Substitutions in a minibinder against a MaoC/PaaZ domain protein

The target is a MaoC/PaaZ C-terminal domain-containing protein from Gammaproteobacteria.

Target sequence: MLPFDTPITHTVTTRLSQADFDQFARLSGDDNPIHVDPIFAASTVFGATVSHGMLLFSLVRGVVQQHFPNSRLRHQDLMFANPAYADETLTIQLRSMPATPSSLTLNTEIRKANGTLCLEGQCTLTLPTEDLA

Starting binder sequence: MRFRFSFEIDEDDGNIILNFNGGVVPEANISAFSDDERENIRERAEELYEFFFRFFGESSGPTEEDIEEFYYILYFVRFYNKFFFFFFRRFFF

Computed backbone of the complex, before any changes:
């Protein structure tokens, strides 16, 4: 059994392509042209297509499930600070306080290589009792 | 400009409860998925699994619990596309 007061940090880097934006648009139904139409997006203040906020959230969910595969999401807090463009290197970081036997809270964030915050949040997970030591 | 919200998944019935910090949109209680929506999500489950959980290395595919989580998250995204769209457009333009 791990000590309850030991902090945990997980860090993963990745990037999202325009094809990823297009696929998420098809899967989610959110086909706003700012995500999928480079000509339209070039005319906006962003200057190029930007990721859906929920696509960034899905990266966080993926890293959480990689490290806590039997957990269940109960609560999520999200703050979208800056857009993420295609092909930028994104760093996903999870930080926790030590869990109780059945619950875990993670601070979650996505930053660009230059440190710019794209997504900040916190999730609360429940853990199955059979995974407890 | 920073934009913040939170949501909670009700443990008993699986509904999504939305909360906005300073938003003008009232909280919504998203009901559970219909049978048609569940079937559509199940048919797409492998693609959703890969997309939502990209960092799984070796995997036997989504569990029933993973599929149920997809129902809530993806249904929330669809609801959010219609409802939250004005909010995001105002802050990302």
């Amino acid at each position: 059994m791990l000590p309850f007061d030991t902090p945990i940090t997980h860090t993963v880097t990745t990037r999202l392509s325009q094809a990823d934006f297009d696929q998420f648009a098809r899967l989610s139904g959110d086909d706003n042209p700012i995500h999928v139409d480079p000509i339209f997006a070039a005319s906006t203040v962003f200057g190029a297509t930007v990721s859906h906020g929920m696509l960034l959230f899905s990266l966080v969910r993926g890293v959480v499930q990689q490290h806590f595969p039997n957990s269940r999401l109960r609560h999520q807090d999200l703050m979208f600070a800056n857009p993420a463009y295609a092909d930028e290197t994104l760093t996903i970081q999870l930080r926790s306080m030590p869990a109780t036997p059945s619950s875990l809270t993670l601070n979650t964030e996505i930053r660009k290589a230059n440190g710019t915050l794209c997504l900040e949040g916190q999730c609360t997970l429940t853990l199955p009792t059979e995974d407890l030591a | 400009m920073r934009f913040r919200f939170s949501f909670e998944i009700d443990e008993d019935d699986g509904n999504i409860i939305l909360n906005f910090n300073g938003g003008v949109v009232p909280e919504a209680n998203i009901s559970a998925f219909s049978d048609d929506e569940r079937e559509n999500i199940r048919e797409r489950a492998e693609e959703l699994y890969e997309f939502f959980f990209r960092f799984f290395g070796e995997s036997s595919g989504p569990t029933e619990e993973d599929i149920e989580e997809f129902y809530y998250i993806l249904y929330f995204v669809r609801f959010y596309n219609k409802f939250f769209f004005f909010f995001f457009r105002r802050f990302f333009f």

Every structure and every change in binding described here is a computational prediction, with nothing measured.

1. We begin with Y80W, in the binder's second helix, which is predicted to enhance affinity over the starting design. Neither tyrosine nor tryptophan touches the target consistently here. The new contacts appear elsewhere: binder F52 meets target F24, binder F55 meets target I92, and binder V77 meets target D30. The larger ring may act indirectly, by adjusting how the helices sit. This candidate becomes our working design.

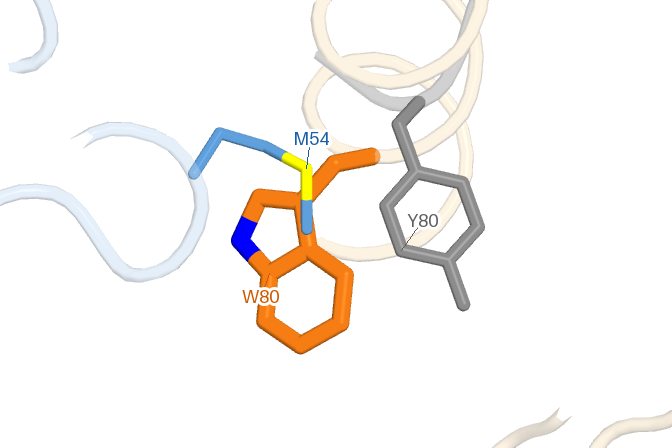
Y80W near target M54, with the old side chain in gray, the new one in orange and target residues in blue. The close-ups each come from a single predicted structure, whose polar contacts are dashed; only those that persist from model to model count as bonds in the text.

2. The model says E58N, in a binder loop, weakens the interface. Neither residue has a lasting contact with the target, so nothing local explains this. Farther away, binder F51 and F52 let go of target F24 and binder F5 leaves target M54, although some other hydrophobic contacts form. We keep E58.

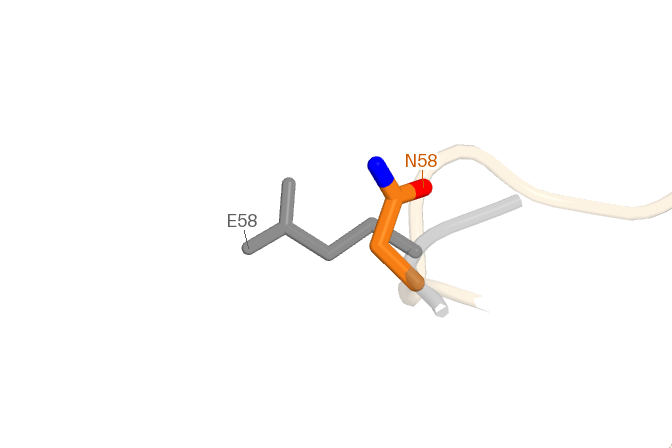
E58N, with no target residue close enough to be drawn.

3. Next we assess F7Q, I9Y and E11N, along the binder's first strand and the loop after it; this candidate is predicted to bind far less strongly than the working design. In the working design, F7 and I9 make backbone hydrogen bonds to target Q76 and R74, pairing strand with strand. F7 lies against target F57, L73 and Q76, I9 against L73, and E11 touches target R74 and hydrogen-bonds to T126. The candidate cannot be placed reliably, so we have no new contacts to inspect and cannot divide the blame. We set it aside.

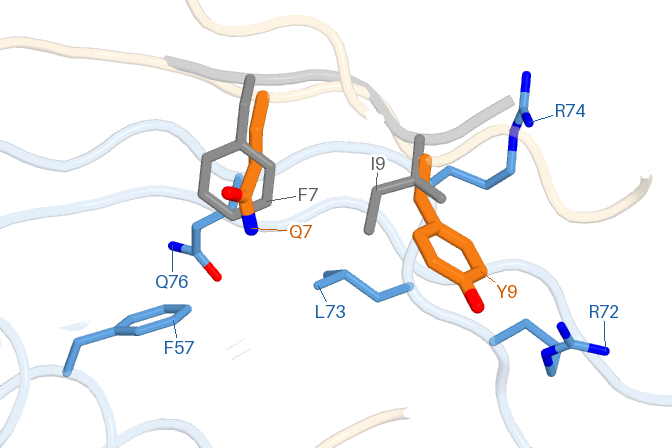
F7Q and I9Y beside target F57, R72, L73, R74 and Q76.

4. N81Q, in the second helix, is expected to weaken binding. The asparagine rests against target D30. Glutamine keeps that contact and adds a hydrogen bond to the backbone of target G29, but binder V77 loses target D30 and binder F55 loses target I92. Perhaps the longer side chain nudges the helix out of place. An added hydrogen bond need not be a net gain, and N81 stays.

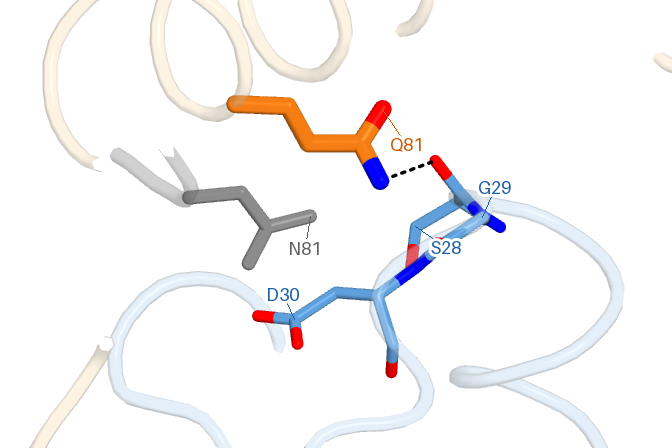
N81Q beside target S28, G29 and D30.

5. For E68V, also in the second helix, the predicted call is worse. The glutamate forms a salt bridge with target R72, whereas valine, short and uncharged, makes no sustained contact. Losing that charge pair is the likely cost, and we retain E68.

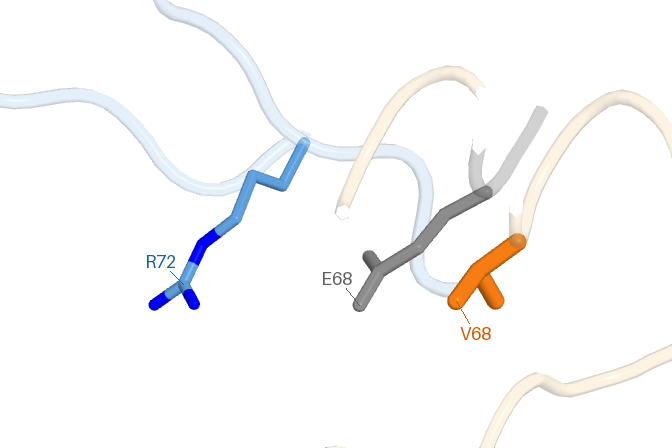
E68V with target R72.

6. Compared with the working design, the binder carrying R4W, E11V and F84I shows a large predicted loss of affinity. On the first strand, R4 forms a salt bridge with target D77 and lies against M79; tryptophan touches target L78 and M79 but cannot pair with the acid. In the loop, V11 keeps target R74 and gives up the hydrogen bond to T126. In the second helix, F84 only grazes target N32, and isoleucine has no regular partner. Trading polar bonds for hydrophobic surface may be the problem, though no substitution is isolated. None is kept.

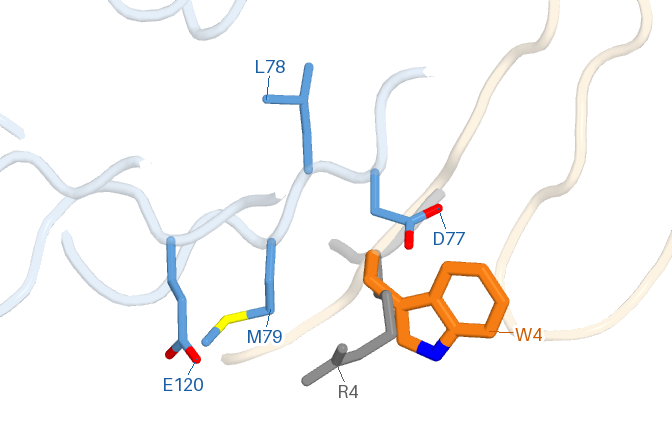
R4W beside target D77, L78, M79 and E120.

7. S6A, F7Y and L74Y together are predicted to reduce affinity sharply. In the working design, S6 on the strand touches target D77, its neighbor F7 sits against target F57 and L73, and binder L74 in the second helix touches target S28. The model finds no dependable arrangement for the new complex. A hydroxyl at position 7 could be awkward among hydrophobic neighbors, but either of the other substitutions could matter too. The working design stands.

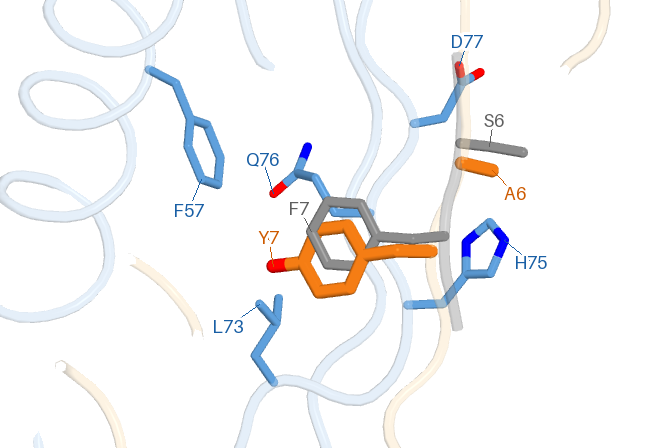
F7Y and S6A beside target F57, L73, H75, Q76 and D77.

8. The model says the combination of I9T, E11K and E65Y weakens the interface. On the strand, threonine preserves the backbone pairing with target R74 but exchanges isoleucine's packing against target L73 for polar bonds. K11 still touches target R74 and loses T126. In the second helix, E65 only brushes target R72, while tyrosine leans on target S71 and R72 and hydrogen-bonds to the backbone from S71 to L73. Meanwhile, binder F55 and F56 lose target I92 and Q65, respectively. The new bonds apparently do not repay the lost packing, and we take none of these forward.

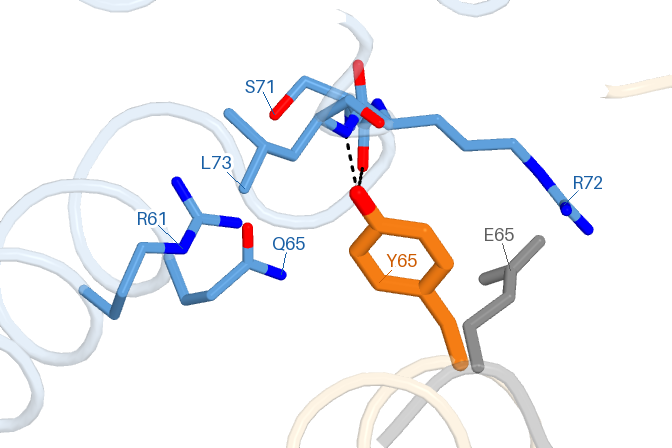
E65Y beside target R61, Q65, S71, R72 and L73.

9. Now we assess F3R, F51L and F84A; this candidate is predicted to bind about as strongly as the working design. On the strand, F3 has a backbone hydrogen bond to target F80, while arginine only skims target L78, M79 and F80. In the first helix, F51 covers target Q23, F24, L27 and L55, and the smaller leucine reaches just D20 and Q23. A84 gives up a marginal touch on target N32. Binder L48 now meets target F24, and binder F55 gains target T14 and L16, which may compensate. With no clear gain, the working design stays.

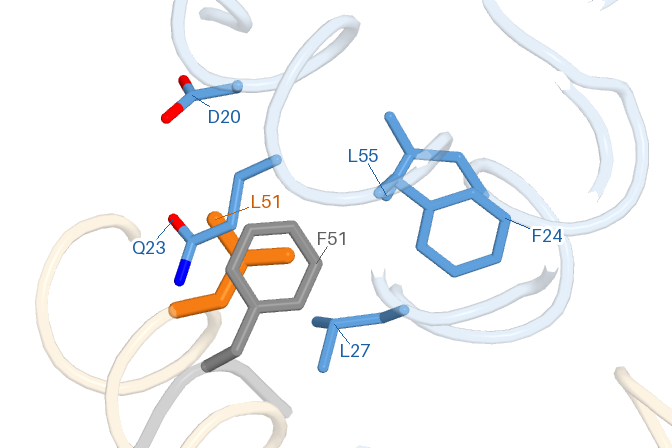
F51L beside target D20, Q23, F24, L27 and L55.

10. F7Q on its own is expected to weaken binding greatly. The phenylalanine's contacts with target F57, L73 and Q76 give way to a complex the model cannot settle with confidence. Glutamine could still make the strand's backbone bonds, so the likely trouble is a polar amide replacing a ring in a hydrophobic site. This substitution alone could account for candidate 3. We keep F7.

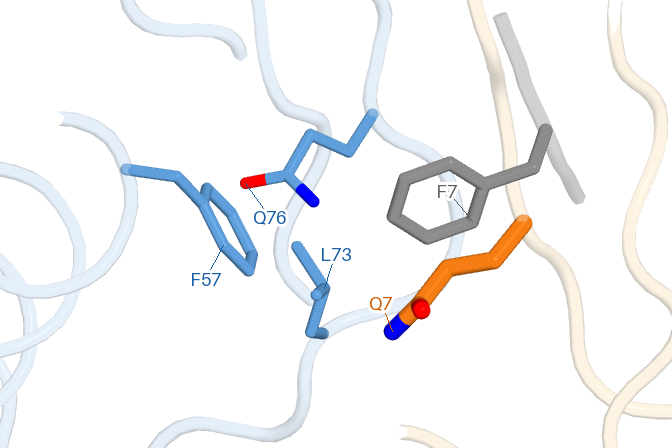
F7Q beside target F57, L73 and Q76.

11. For E11Q, E47H and F51Q, the predicted call is far worse. Besides the loop contacts of E11, this disturbs two positions in the first helix: E47, which forms a salt bridge with target R26 and touches L27, and F51, which lies across target F24, L27 and L55. No trustworthy placement emerges. Leucine at 51 was tolerated in candidate 9, so that position may need hydrophobic character more than a ring, but the accompanying substitutions leave this open. We drop the candidate.

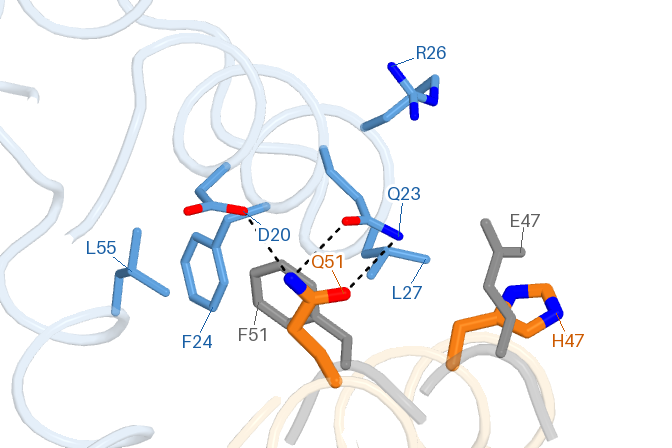
F51Q and E47H beside target D20, Q23, F24, R26, L27 and L55.

12. Compared with the working design, the binder carrying F7I shows a large predicted loss of affinity. Isoleucine holds on to target F57 and the backbone bond to Q76, but its side chain no longer packs against L73 or Q76. The binder shifts, and although the first helix picks up some contacts, binder F5 loses target F80 and binder E47 loses its salt bridge to target R26. Being hydrophobic is apparently not enough here; the site seems to need phenylalanine's reach and flat shape. F7 stays.

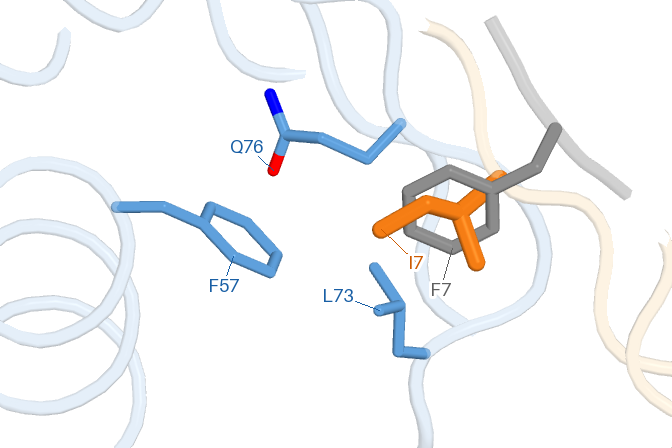
F7I beside target F57, L73 and Q76.

13. E11R, in the loop after the first strand, is predicted to enhance affinity over the working design. Glutamate's contacts with target R74 and T126 go, and arginine instead lies along target R72 and hydrogen-bonds to the backbone of L73. Elsewhere, binder R4 gains a salt bridge with target E120 and binder F52 gains target L55 and L59, while binder E47 loses its bridge to target R26. The gain comes despite the like charge on R72, so arginine's reach to the backbone is a more plausible reason than charge. Lysine made no such bond in candidate 8. R11 joins the working design.

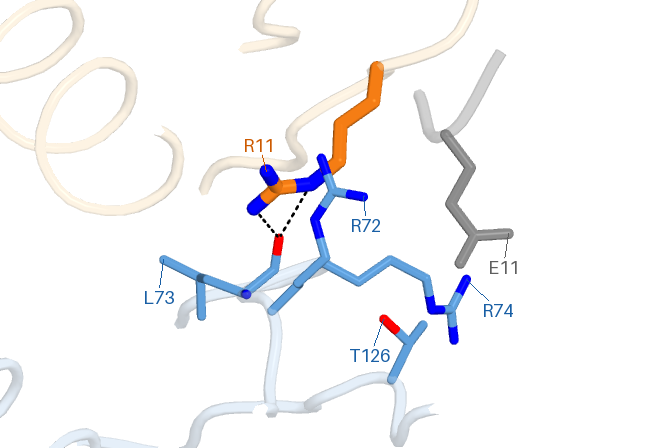
E11R beside target R72, L73, R74 and T126.

14. The model says the set R4W, I9W and F93Y greatly weakens the interface. W4 lies against target D77, L78, M79 and E120, but the arginine's salt bridges to both acids are gone. W9 keeps the backbone bond to target R74 and loses the packing on L73. At the binder's C-terminus, F93 has no stable contact, and tyrosine only brushes target I34, T44, V45 and F46. Both candidates containing R4W fare badly, which points toward those salt bridges, although neither tests it alone. We keep none of these.

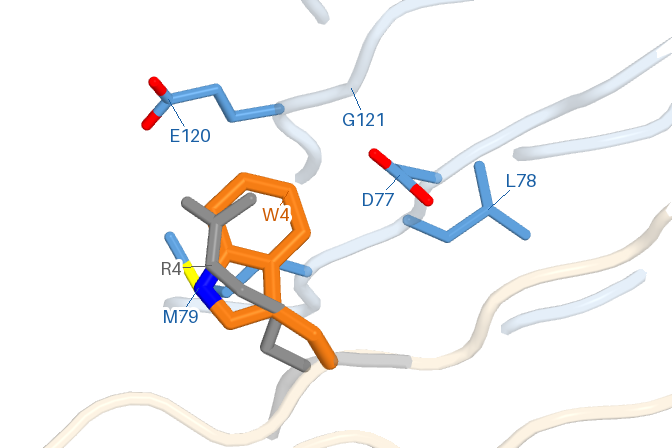
R4W beside target D77, L78, M79, E120 and G121.

15. We assess F52M, F56V and I73D together; this candidate is predicted to bind more strongly than the working design. In the first helix, methionine keeps target L55, S58 and L59 and releases F24. Valine keeps target G62, V63 and Q66, including the backbone hydrogen bond to Q66, and releases V12 and L59. In the second helix, binder I73 merely rests against target R61, whereas aspartate adds a salt bridge to it. That charge pair is an appealing explanation, but the smaller side chains may also fit better, and we cannot separate the effects. All three enter the working design.

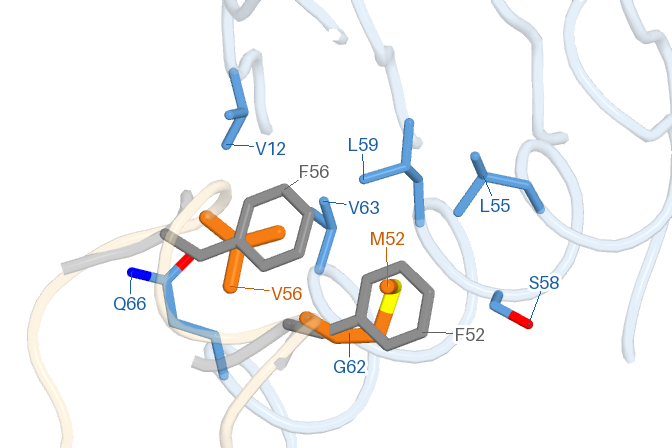
F56V and F52M beside target V12, L55, S58, L59, G62, V63 and Q66.

16. F55Y, in the first helix, is expected to weaken binding substantially. Phenylalanine sits among target T14, L16, D20 and L59. Tyrosine hydrogen-bonds to target D20 and, through its backbone, to T14, but loses the packing on T14, L16 and L59. Its neighbor, binder V56, also lets go of target Q66. Satisfying the hydroxyl probably draws the ring away from its hydrophobic partners. We keep F55.

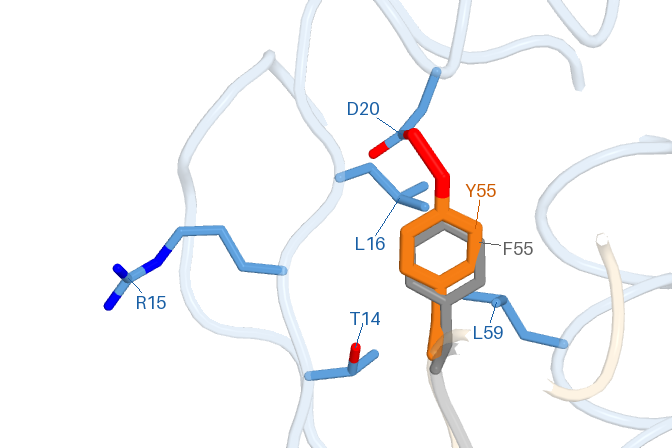
F55Y beside target T14, R15, L16, D20 and L59.

The best design overall is candidate 15, carrying E11R, F52M, F56V, I73D and Y80W. It is predicted to bind far better than the starting design, and its interface is modelled with confidence.

Final binder sequence: MRFRFSFEIDRDDGNIILNFNGGVVPEANISAFSDDERENIRERAEELYEFMFRFVGESSGPTEEDIEEFYYDLYFVRFWNKFFFFFFRRFFF

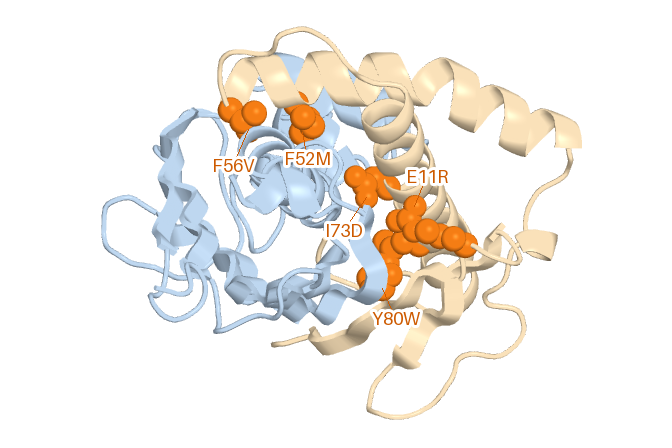
The whole final complex, with the target in pale blue, the binder in pale orange and the side chains that differ from the start as orange spheres.

So what does this target want? The predictions favor a binder strand that pairs with the target's backbone at R74, Q76, L78 and F80. The clearest requirement on that strand is phenylalanine at 7, against target F57 and L73. With less direct evidence, they also favor F5 against target M54, a compact hydrophobic residue at 9, and arginine at 4 facing target D77 and E120. Arginine at 11 suits the following loop.

On the first helix, they favor phenylalanine at 55 against target L16 and L59, and a hydrophobic residue at 51 near target F24 and L27, while methionine and valine serve at 52 and 56. On the second, they favor glutamate at 68 for target R72, tryptophan at 80, asparagine at 81 and, as part of a combined change, aspartate at 73 for target R61.

The predictions argue against replacing F7, adding a hydroxyl to F55, changing loop residue E58 to asparagine, and trading the salt bridges at 4 or 68 for hydrophobic side chains. They also warn against chasing new hydrogen bonds at the expense of existing packing.